# Editing a nanobody against the phosphatase SixA

A loop tyrosine stands out from the alanine-rich patch where this nanobody is modelled to sit. The target is the phosphohistidine phosphatase SixA from Rhodobacterales, possibly one domain of it.

Target sequence: MSLRLVLIRHAKSAWGQRGLADRDRPLDDRGRRAAPRIGGWIAGRAAPDEALVSDALRTRQTWELIAAKMPAPAKAWLLPDLYLAEADEMLRVLHGASGRVVAMVGHNDGIAQFAAALAAAPPDHRRFADYPTGATTILDFDASRWGDVGYGAGTVTDFVVPRDLE

Starting nanobody: EVQLVESGGGLVQAGGSLRLFCAASGFTVSSFMMAWLRQAPGKRREWVALIFKSGKTFYADSVKDRFTISRDNAKNTVSLQMNSLKPEDTAIYFCARFGGGAPGLWGQGTQVTVSS

In silico complex, binder last:
């Protein structure tokens, strides 16, 4: 039995503005162009059946643009617990998933640390450690339930950043 | 200048112990997730131990209960205590930095050779 995680840092977002809460920062033009390309790349490799999305605007917008590229809709959850979450919080949220291919859309530095901690070995990619906006990791786990997934158990099958997709 | 310098490698007999050190300059180790990785001849580089910003640690199954990662914030160093060494632990060991909004950083590595 295998489970698959698609671990996505939100696409590039606008700088903070006076009077705008961080949670409300939208994607910028670059981010809005990158997210569909990431979506197309995911669709060809690991189309999710469930999505766990931070409730921040930038993560929601990222998922919306990615989801538009999927061949079938995924059941999506907007989760406050993923907003600026640390790796342990992300793991707890992941343990509650029920899909076979699950996307998670979140923020640094938690998501960079989570990707590294889940992987049995890091991929040979210079940008894996700093996990720039739009960075996406696909991990496979030899498990039947998400509650059995732990650190060090994931096989990284692919990793991409928006620059890789032009 | 940002760098990591490993030391403490060498030749040791199976069952023995060795302590590796990683000295950081140009950044504060407690602001990042720090890791030890290793690469055996002909194999992919694999991670061995992690220490999160919080101080929480995690180990690969193959070294769990034998190796201990620790951090000395005053000296700005990370260390790896390796006990009950096996020939399979023979590798070049690298210290690495992850997260913090900064590019990944690796040291040059230190050779550990475990003889039977």
């Amino acid at each position: 039995m295998s489970l698959r995680l698609v671990l996505i840092r939100h696409a590039k977002s606008a700088w903070g503005q006076r009077g705008l809460a961080d949670r409300d920062r939208p994607l910028d033009d670059r981010g809005r162009r990158a997210a569909p390309r990431i979506g197309g790349w995911i669709a060809g490799r690991a189309a999710p059946d469930e999505a766990l999305v931070s409730d921040a605007l930038r993560t929601r917008q990222t998922w919306e643009l990615i989801a538009a590229k999927m061949p079938a809709p995924a059941k999506a959850w907007l989760l406050p617990d993923l907003y600026l979450a640390e790796a342990d919080e992300m793991l707890r949220v992941l343990h509650g998933a029920s899909g076979r291919v699950v996307a998670m859309v979140g923020h640094n530095d938690g998501i960079a640390q989570f990707a590294a901690a889940l992987a049995a070995a890091p991929p040979d990619h210079r940008r894996f450690a700093d996990y720039p906006t739009g960075a996406t990791t696909i991990l496979d786990f030899d498990a039947s339930r998400w509650g059995d997934v732990g650190y060090g158990a994931g096989t990284v099958t692919d990793f991409v950043v928006p620059r890789d997709l032009e | 200048e940002v760098q990591l310098v490993e030391s403490g490698g060498g030749l040791v007999q199976a069952g023995g112990s060795l302590r590796l050190f990683c000295a950081a300059s140009g950044f504060t180790v407690s602001s990042f997730m720090m890791a030890w990785l290793r690469q055996a001849p002909g194999k992919r580089r694999e991670w061995v131990a992690l220490i999160f910003k919080s101080g929480k640690t995690f180990y690969a199954d193959s070294v769990k209960d034998r190796f201990t990662i620790s951090r000395d914030n005053a000296k700005n160093t990370v260390s790896l205590q390796m006990n009950s060494l096996k020939p399979e632990d023979t590798a070049i060991y690298f210290c690495a930095r992850f997260g913090g909004g900064a590019p990944g950083l690796w040291g040059q590595g230190t050779q550990v050779t475990v003889s039977s």

All structures and outcomes here are computed predictions of the interface, not measurements. Numbering runs sequentially along each chain, without an antibody scheme. Every edit is to the binder, and each mutant is built on and compared with the incumbent, the best design so far.

## 1. G101S/G104Y

Both glycines lie in CDR3, where G101 grazes target D109 and G104 grazes target A129. In the prediction, G101S/G104Y appears to impair binding. The mutant has no reliable placement, so its contacts are unknown. The loop may need glycine's flexibility or small size at one of these positions.

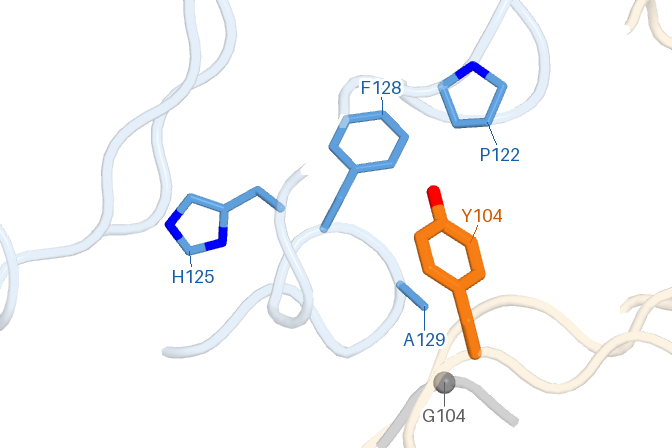
G104Y near target P122, F128 and A129, with the old side chain gray, the new one orange and target residues blue. Only one of the repeated predictions is pictured each time, with dashes for its possible hydrogen bonds; only those that persist from model to model count as bonds in the text.

## 2. F52Q/A102N

F52 in CDR2 rests against target A87, Q113 and Y151, while A102 in CDR3 brushes target D130. Provided F52Q/A102N is present, the binder's hold is expected to loosen. No dependable arrangement emerges. Glutamine probably covers this largely nonpolar spot less well than a ring, though A102N may contribute.

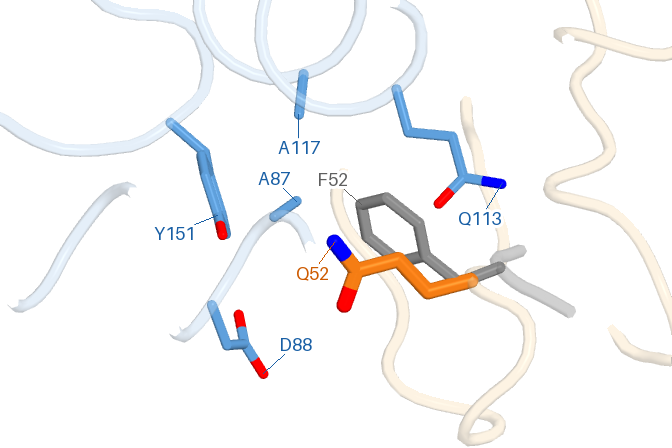
F52Q beside target A87, Q113 and Y151.

## 3. F58Y/G99K

F58 in CDR2 leans on target Y151, and G99 in CDR3 forms a backbone-to-backbone hydrogen bond with target A129. The F58Y/G99K mutant's predicted affinity decreases, and its position is uncertain. Such a close backbone approach may leave no room for lysine, but the added hydroxyl at 58 cannot be cleared of blame.

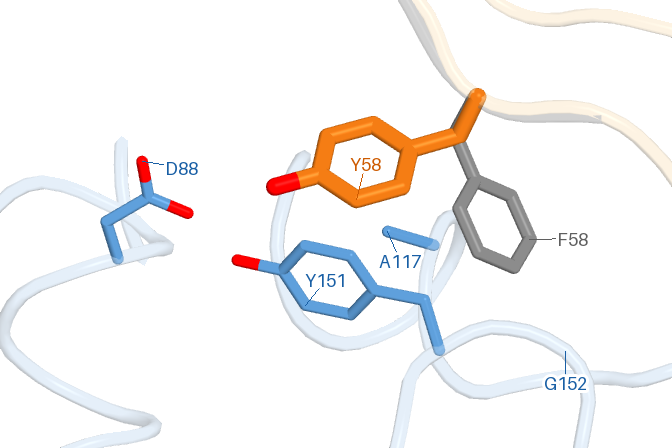
F58Y near target Y151 and G152, overlaid on the incumbent's pose.

## 4. F58H/F98Y

F58 meets target Y151, and F98 in CDR3 lies against target A129. For F58H/F98Y, predicted binding is higher, and both edits enter the incumbent. H58 keeps the Y151 contact, while Y98 touches target A116 as well as A129. Retaining flat rings plausibly preserves the fit, although this mutant cannot show which edit helps.

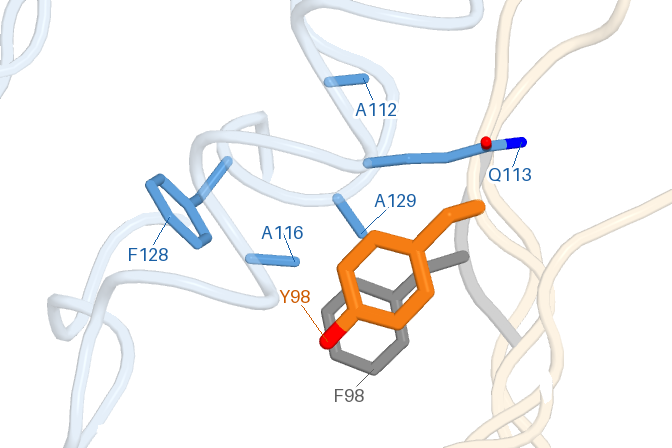
F98Y among target A116, F128 and A129.

## 5. K56F/G100T

K56 in CDR2 makes a salt bridge with target D88, and G100 in CDR3 skims target N108 and D109. K56F/G100T appears to impair predicted binding severely, leaving no trustworthy model of the complex. Phenylalanine cannot pair with aspartate's charge, and branched threonine may constrain the loop. Either could explain the loss.

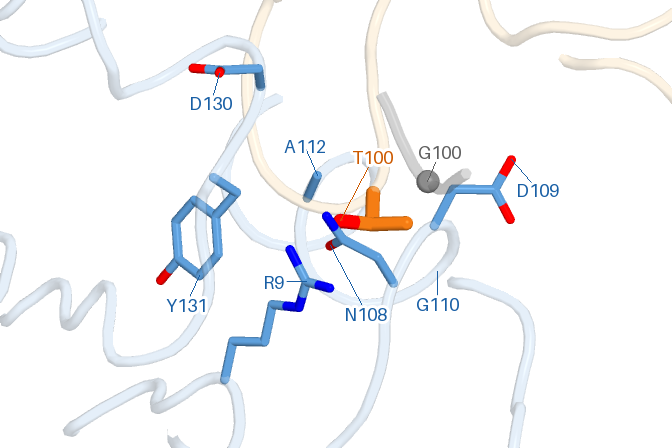
G100T near target N108 and D109, overlaid on the incumbent's pose.

## 6. G99R/G100R

G99 hydrogen-bonds to the backbone of target A129, and G100 lightly meets target N108 and D109. With G99R/G100R, the modelled hold loosens and the binder has no clear placement. Arginines might seem suited to the nearby target aspartates, but their bulk probably outweighs any attraction.

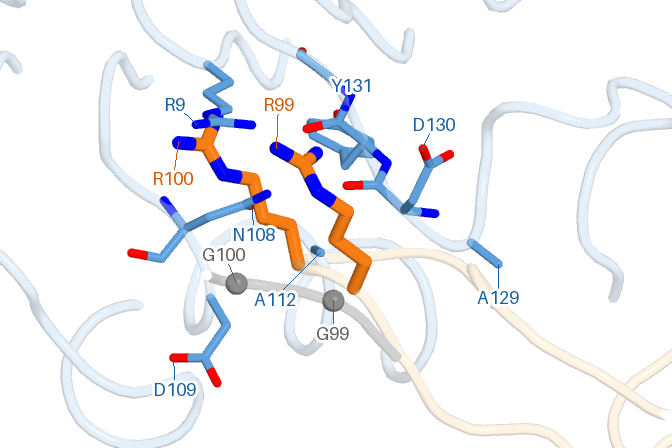
G99R/G100R near target D109, A129 and D130, overlaid on the incumbent's pose.

## 7. K53H

K53 in CDR2 forms a salt bridge with target D109. The K53H mutant's computed affinity decreases. H53 only grazes target E86 and Q113, and a new contact between binder M33 and target A116 does not compensate. Histidine is shorter and mostly neutral, so this lone edit suggests that lysine's reach and charge both matter.

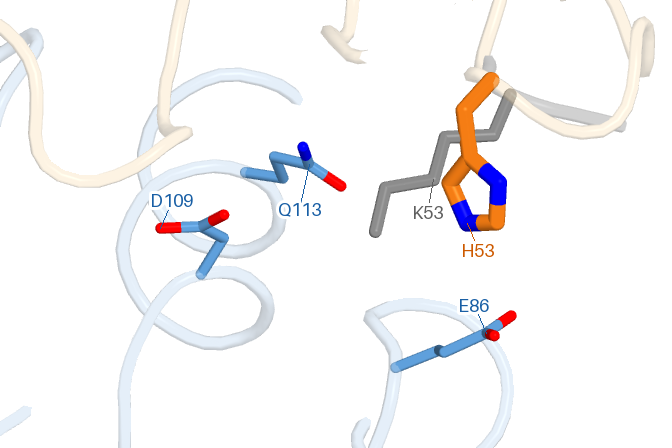
K53H near target E86, D109 and Q113.

## 8. F32V/Y98P

F32 in CDR1 has no persistent target contact, whereas Y98 lies against target A116 and A129. For F32V/Y98P, predicted binding is much lower, and the complex is poorly defined. Proline removes the aromatic face and restricts the backbone beside G99. F32V could also disturb the binder's own loop packing.

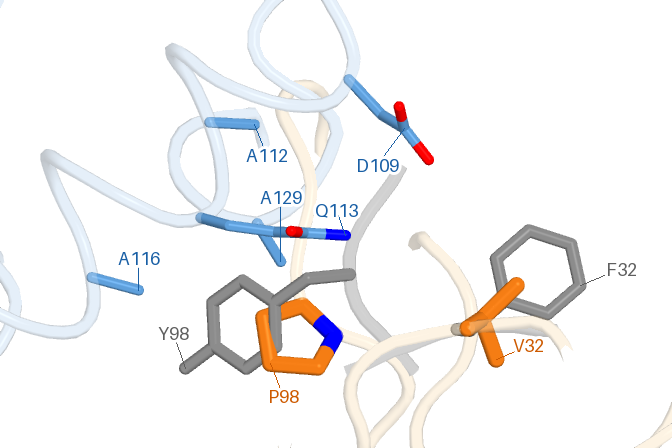
F32V/Y98P with target Q113, A116 and A129, overlaid on the incumbent's pose.

## 9. M33S/G104R

M33 in CDR1 presses against target Q113, and G104 brushes target A129 and D130. M33S/G104R appears to impair binding sharply in the prediction, with no reliable placement. Serine may leave a gap over Q113, while arginine may crowd CDR3.

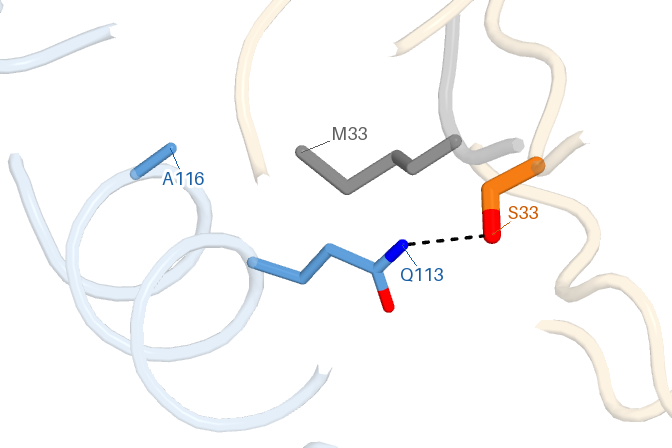
M33S beside target Q113 and A116.

## 10. L50Y/F52R

In CDR2, L50 contacts target A117, and F52 contacts target A87 and Y151. Provided L50Y/F52R is present, the hold is expected to loosen greatly. No convincing arrangement is found. Tyrosine may be too large against A117, and arginine brings charge to a mostly nonpolar surface.

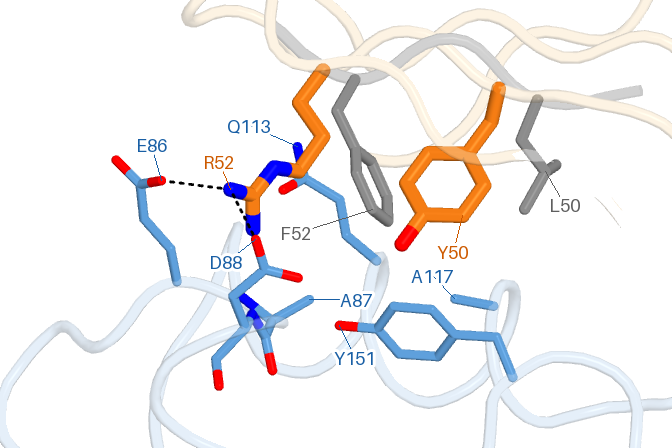
L50Y/F52R near target A87, A117 and Y151.

## 11. M33L/T57I

M33 rests on target Q113, while T57 in CDR2 has no lasting target contact. The M33L/T57I mutant's predicted affinity increases, and it becomes the incumbent. L33 keeps the Q113 contact, and I57 still makes no consistent one. Elsewhere, binder K53 now lies against target Q113, and binder Y98 reaches target F128. Less flexible leucine may settle the interface, or branched isoleucine may steady its strand, but their effects cannot be separated.

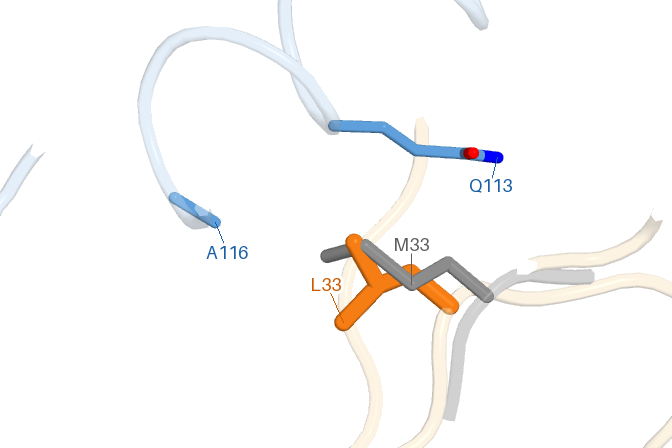
M33L beside target Q113 and A116.

## 12. Y98F

Y98 touches target A116, F128 and A129. For Y98F, computed binding is higher, so this return to the starting residue is carried forward. F98 keeps those partners and adds target P122, and the backbone of binder K53 gains a hydrogen bond to target Q113. Binder R44 loses contact with target A121, and binder W47 loses a hydrogen bond to the backbone of target A117.

This nonpolar hollow probably suits a ring without a hydroxyl. That hints that F58H drove the gain in mutant 4, although the background has since changed.

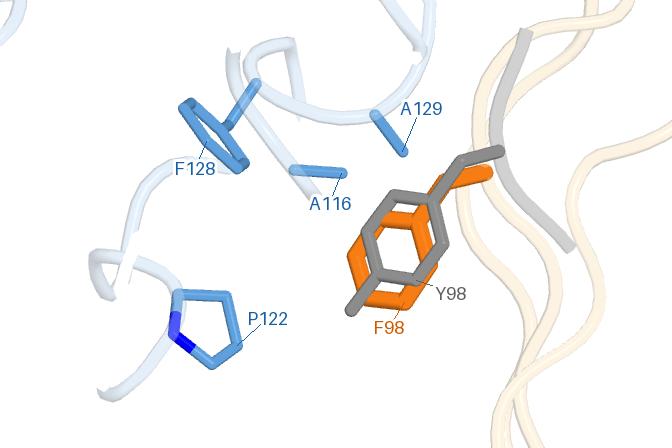
Y98F among target A116, P122, F128 and A129.

## 13. F52S/G100R

F52 now contacts target A87, Q113, A117 and Y151, and G100's backbone hydrogen-bonds to target D109. F52S/G100R appears to impair predicted binding heavily, and the binder cannot be placed with assurance. Serine likely leaves the ring's space empty, while arginine may displace the backbone from D109.

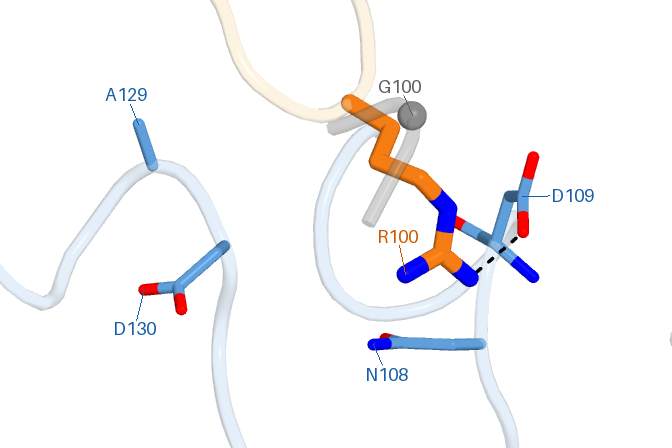
G100R near target N108, D109 and D130.

## 14. F52Y/A102S

F52 sits among target A87, Q113, A117 and Y151, and A102 skims target A129 and D130. With F52Y/A102S, the modelled hold loosens greatly. The binder adopts a different pose, in which Y52 hydrogen-bonds to the backbone of target A116 and lies against target A119, A121 and P122. S102 has no regular partner. The original niche may not accommodate even a hydroxyl, though A102S could share responsibility.

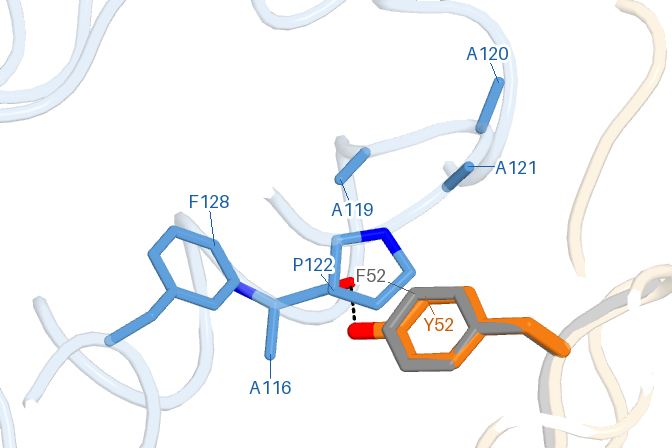
F52Y near target A116, A119, A121 and P122, with the incumbent overlaid on the mutant's pose.

## 15. L50R/A102L

L50 leans on target A117, and A102 grazes target A129 and D130. The L50R/A102L mutant's predicted affinity decreases steeply, and its placement is unresolved. Arginine would probably bury an unpaired charge against alanine, and leucine may be too bulky at 102.

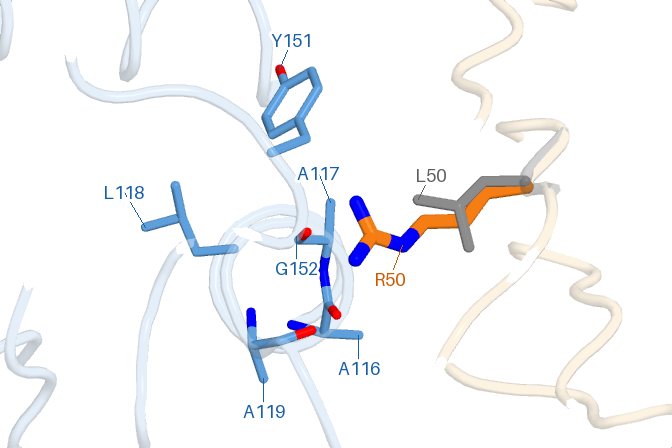
L50R near target A117 and Y151, overlaid on the incumbent's pose.

## 16. L33E/G99S

L33 contacts target Q113, and G99 shares a backbone hydrogen bond with target A129. For L33E/G99S, computed binding is much lower, with no dependable pose. Burying glutamate is likely costly, and even serine may disturb the close approach at 99.

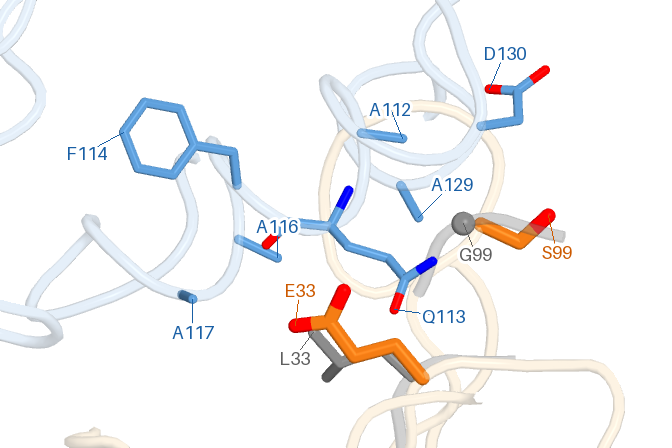
L33E/G99S near target Q113, A116 and A129, overlaid on the incumbent's pose.

## The best design

The best design is mutant 12, which differs from the start by M33L/T57I/F58H. Its interface is confidently modelled, and its predicted binding is far better than the starting nanobody's.

Final sequence: EVQLVESGGGLVQAGGSLRLFCAASGFTVSSFLMAWLRQAPGKRREWVALIFKSGKIHYADSVKDRFTISRDNAKNTVSLQMNSLKPEDTAIYFCARFGGGAPGLWGQGTQVTVSS

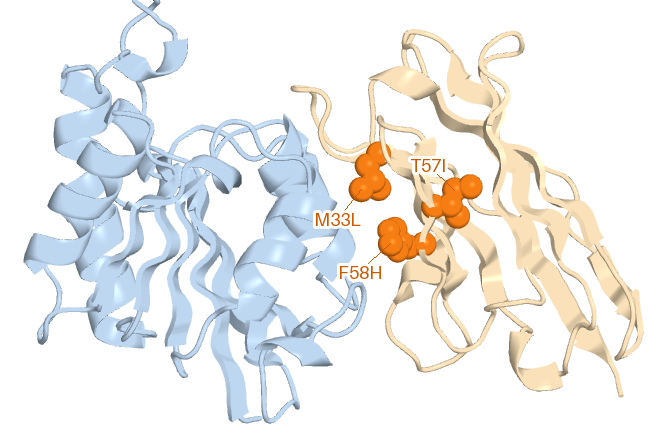
The final complex, with the target pale blue, the binder pale orange and the side chains changed by M33L/T57I/F58H as orange spheres.

## What this target wants

The predictions favor nonpolar side chains over the target's alanine-rich surface: leucine at binder 33 against Q113, leucine at 50 against A117, and phenylalanine at 52 among A87, Q113, A117 and Y151. At binder 98, phenylalanine beats tyrosine in the hollow formed by target A116, P122, F128 and A129. Binder H58 against target Y151 and the noncontacting binder I57 are worth keeping, though neither was tested alone.

The models also favor lysines at binder 53 and 56, paired with target D109 and D88, and glycines at binder 99 and 100, whose backbones bond to target A129 and D109. The unedited framework contributes too: binder W47 hydrogen-bonds to the backbone of target A119 and A120, while binder L37 and W106 rest on target P122.

The predictions argue against charged or small polar residues at binder 33, 50 and 52, replacing either lysine, proline at 98, and extra bulk from 99 to 102 or at 104. Most of these warnings come from paired edits, so they are less certain than the preferences for K53 over histidine and F98 over tyrosine.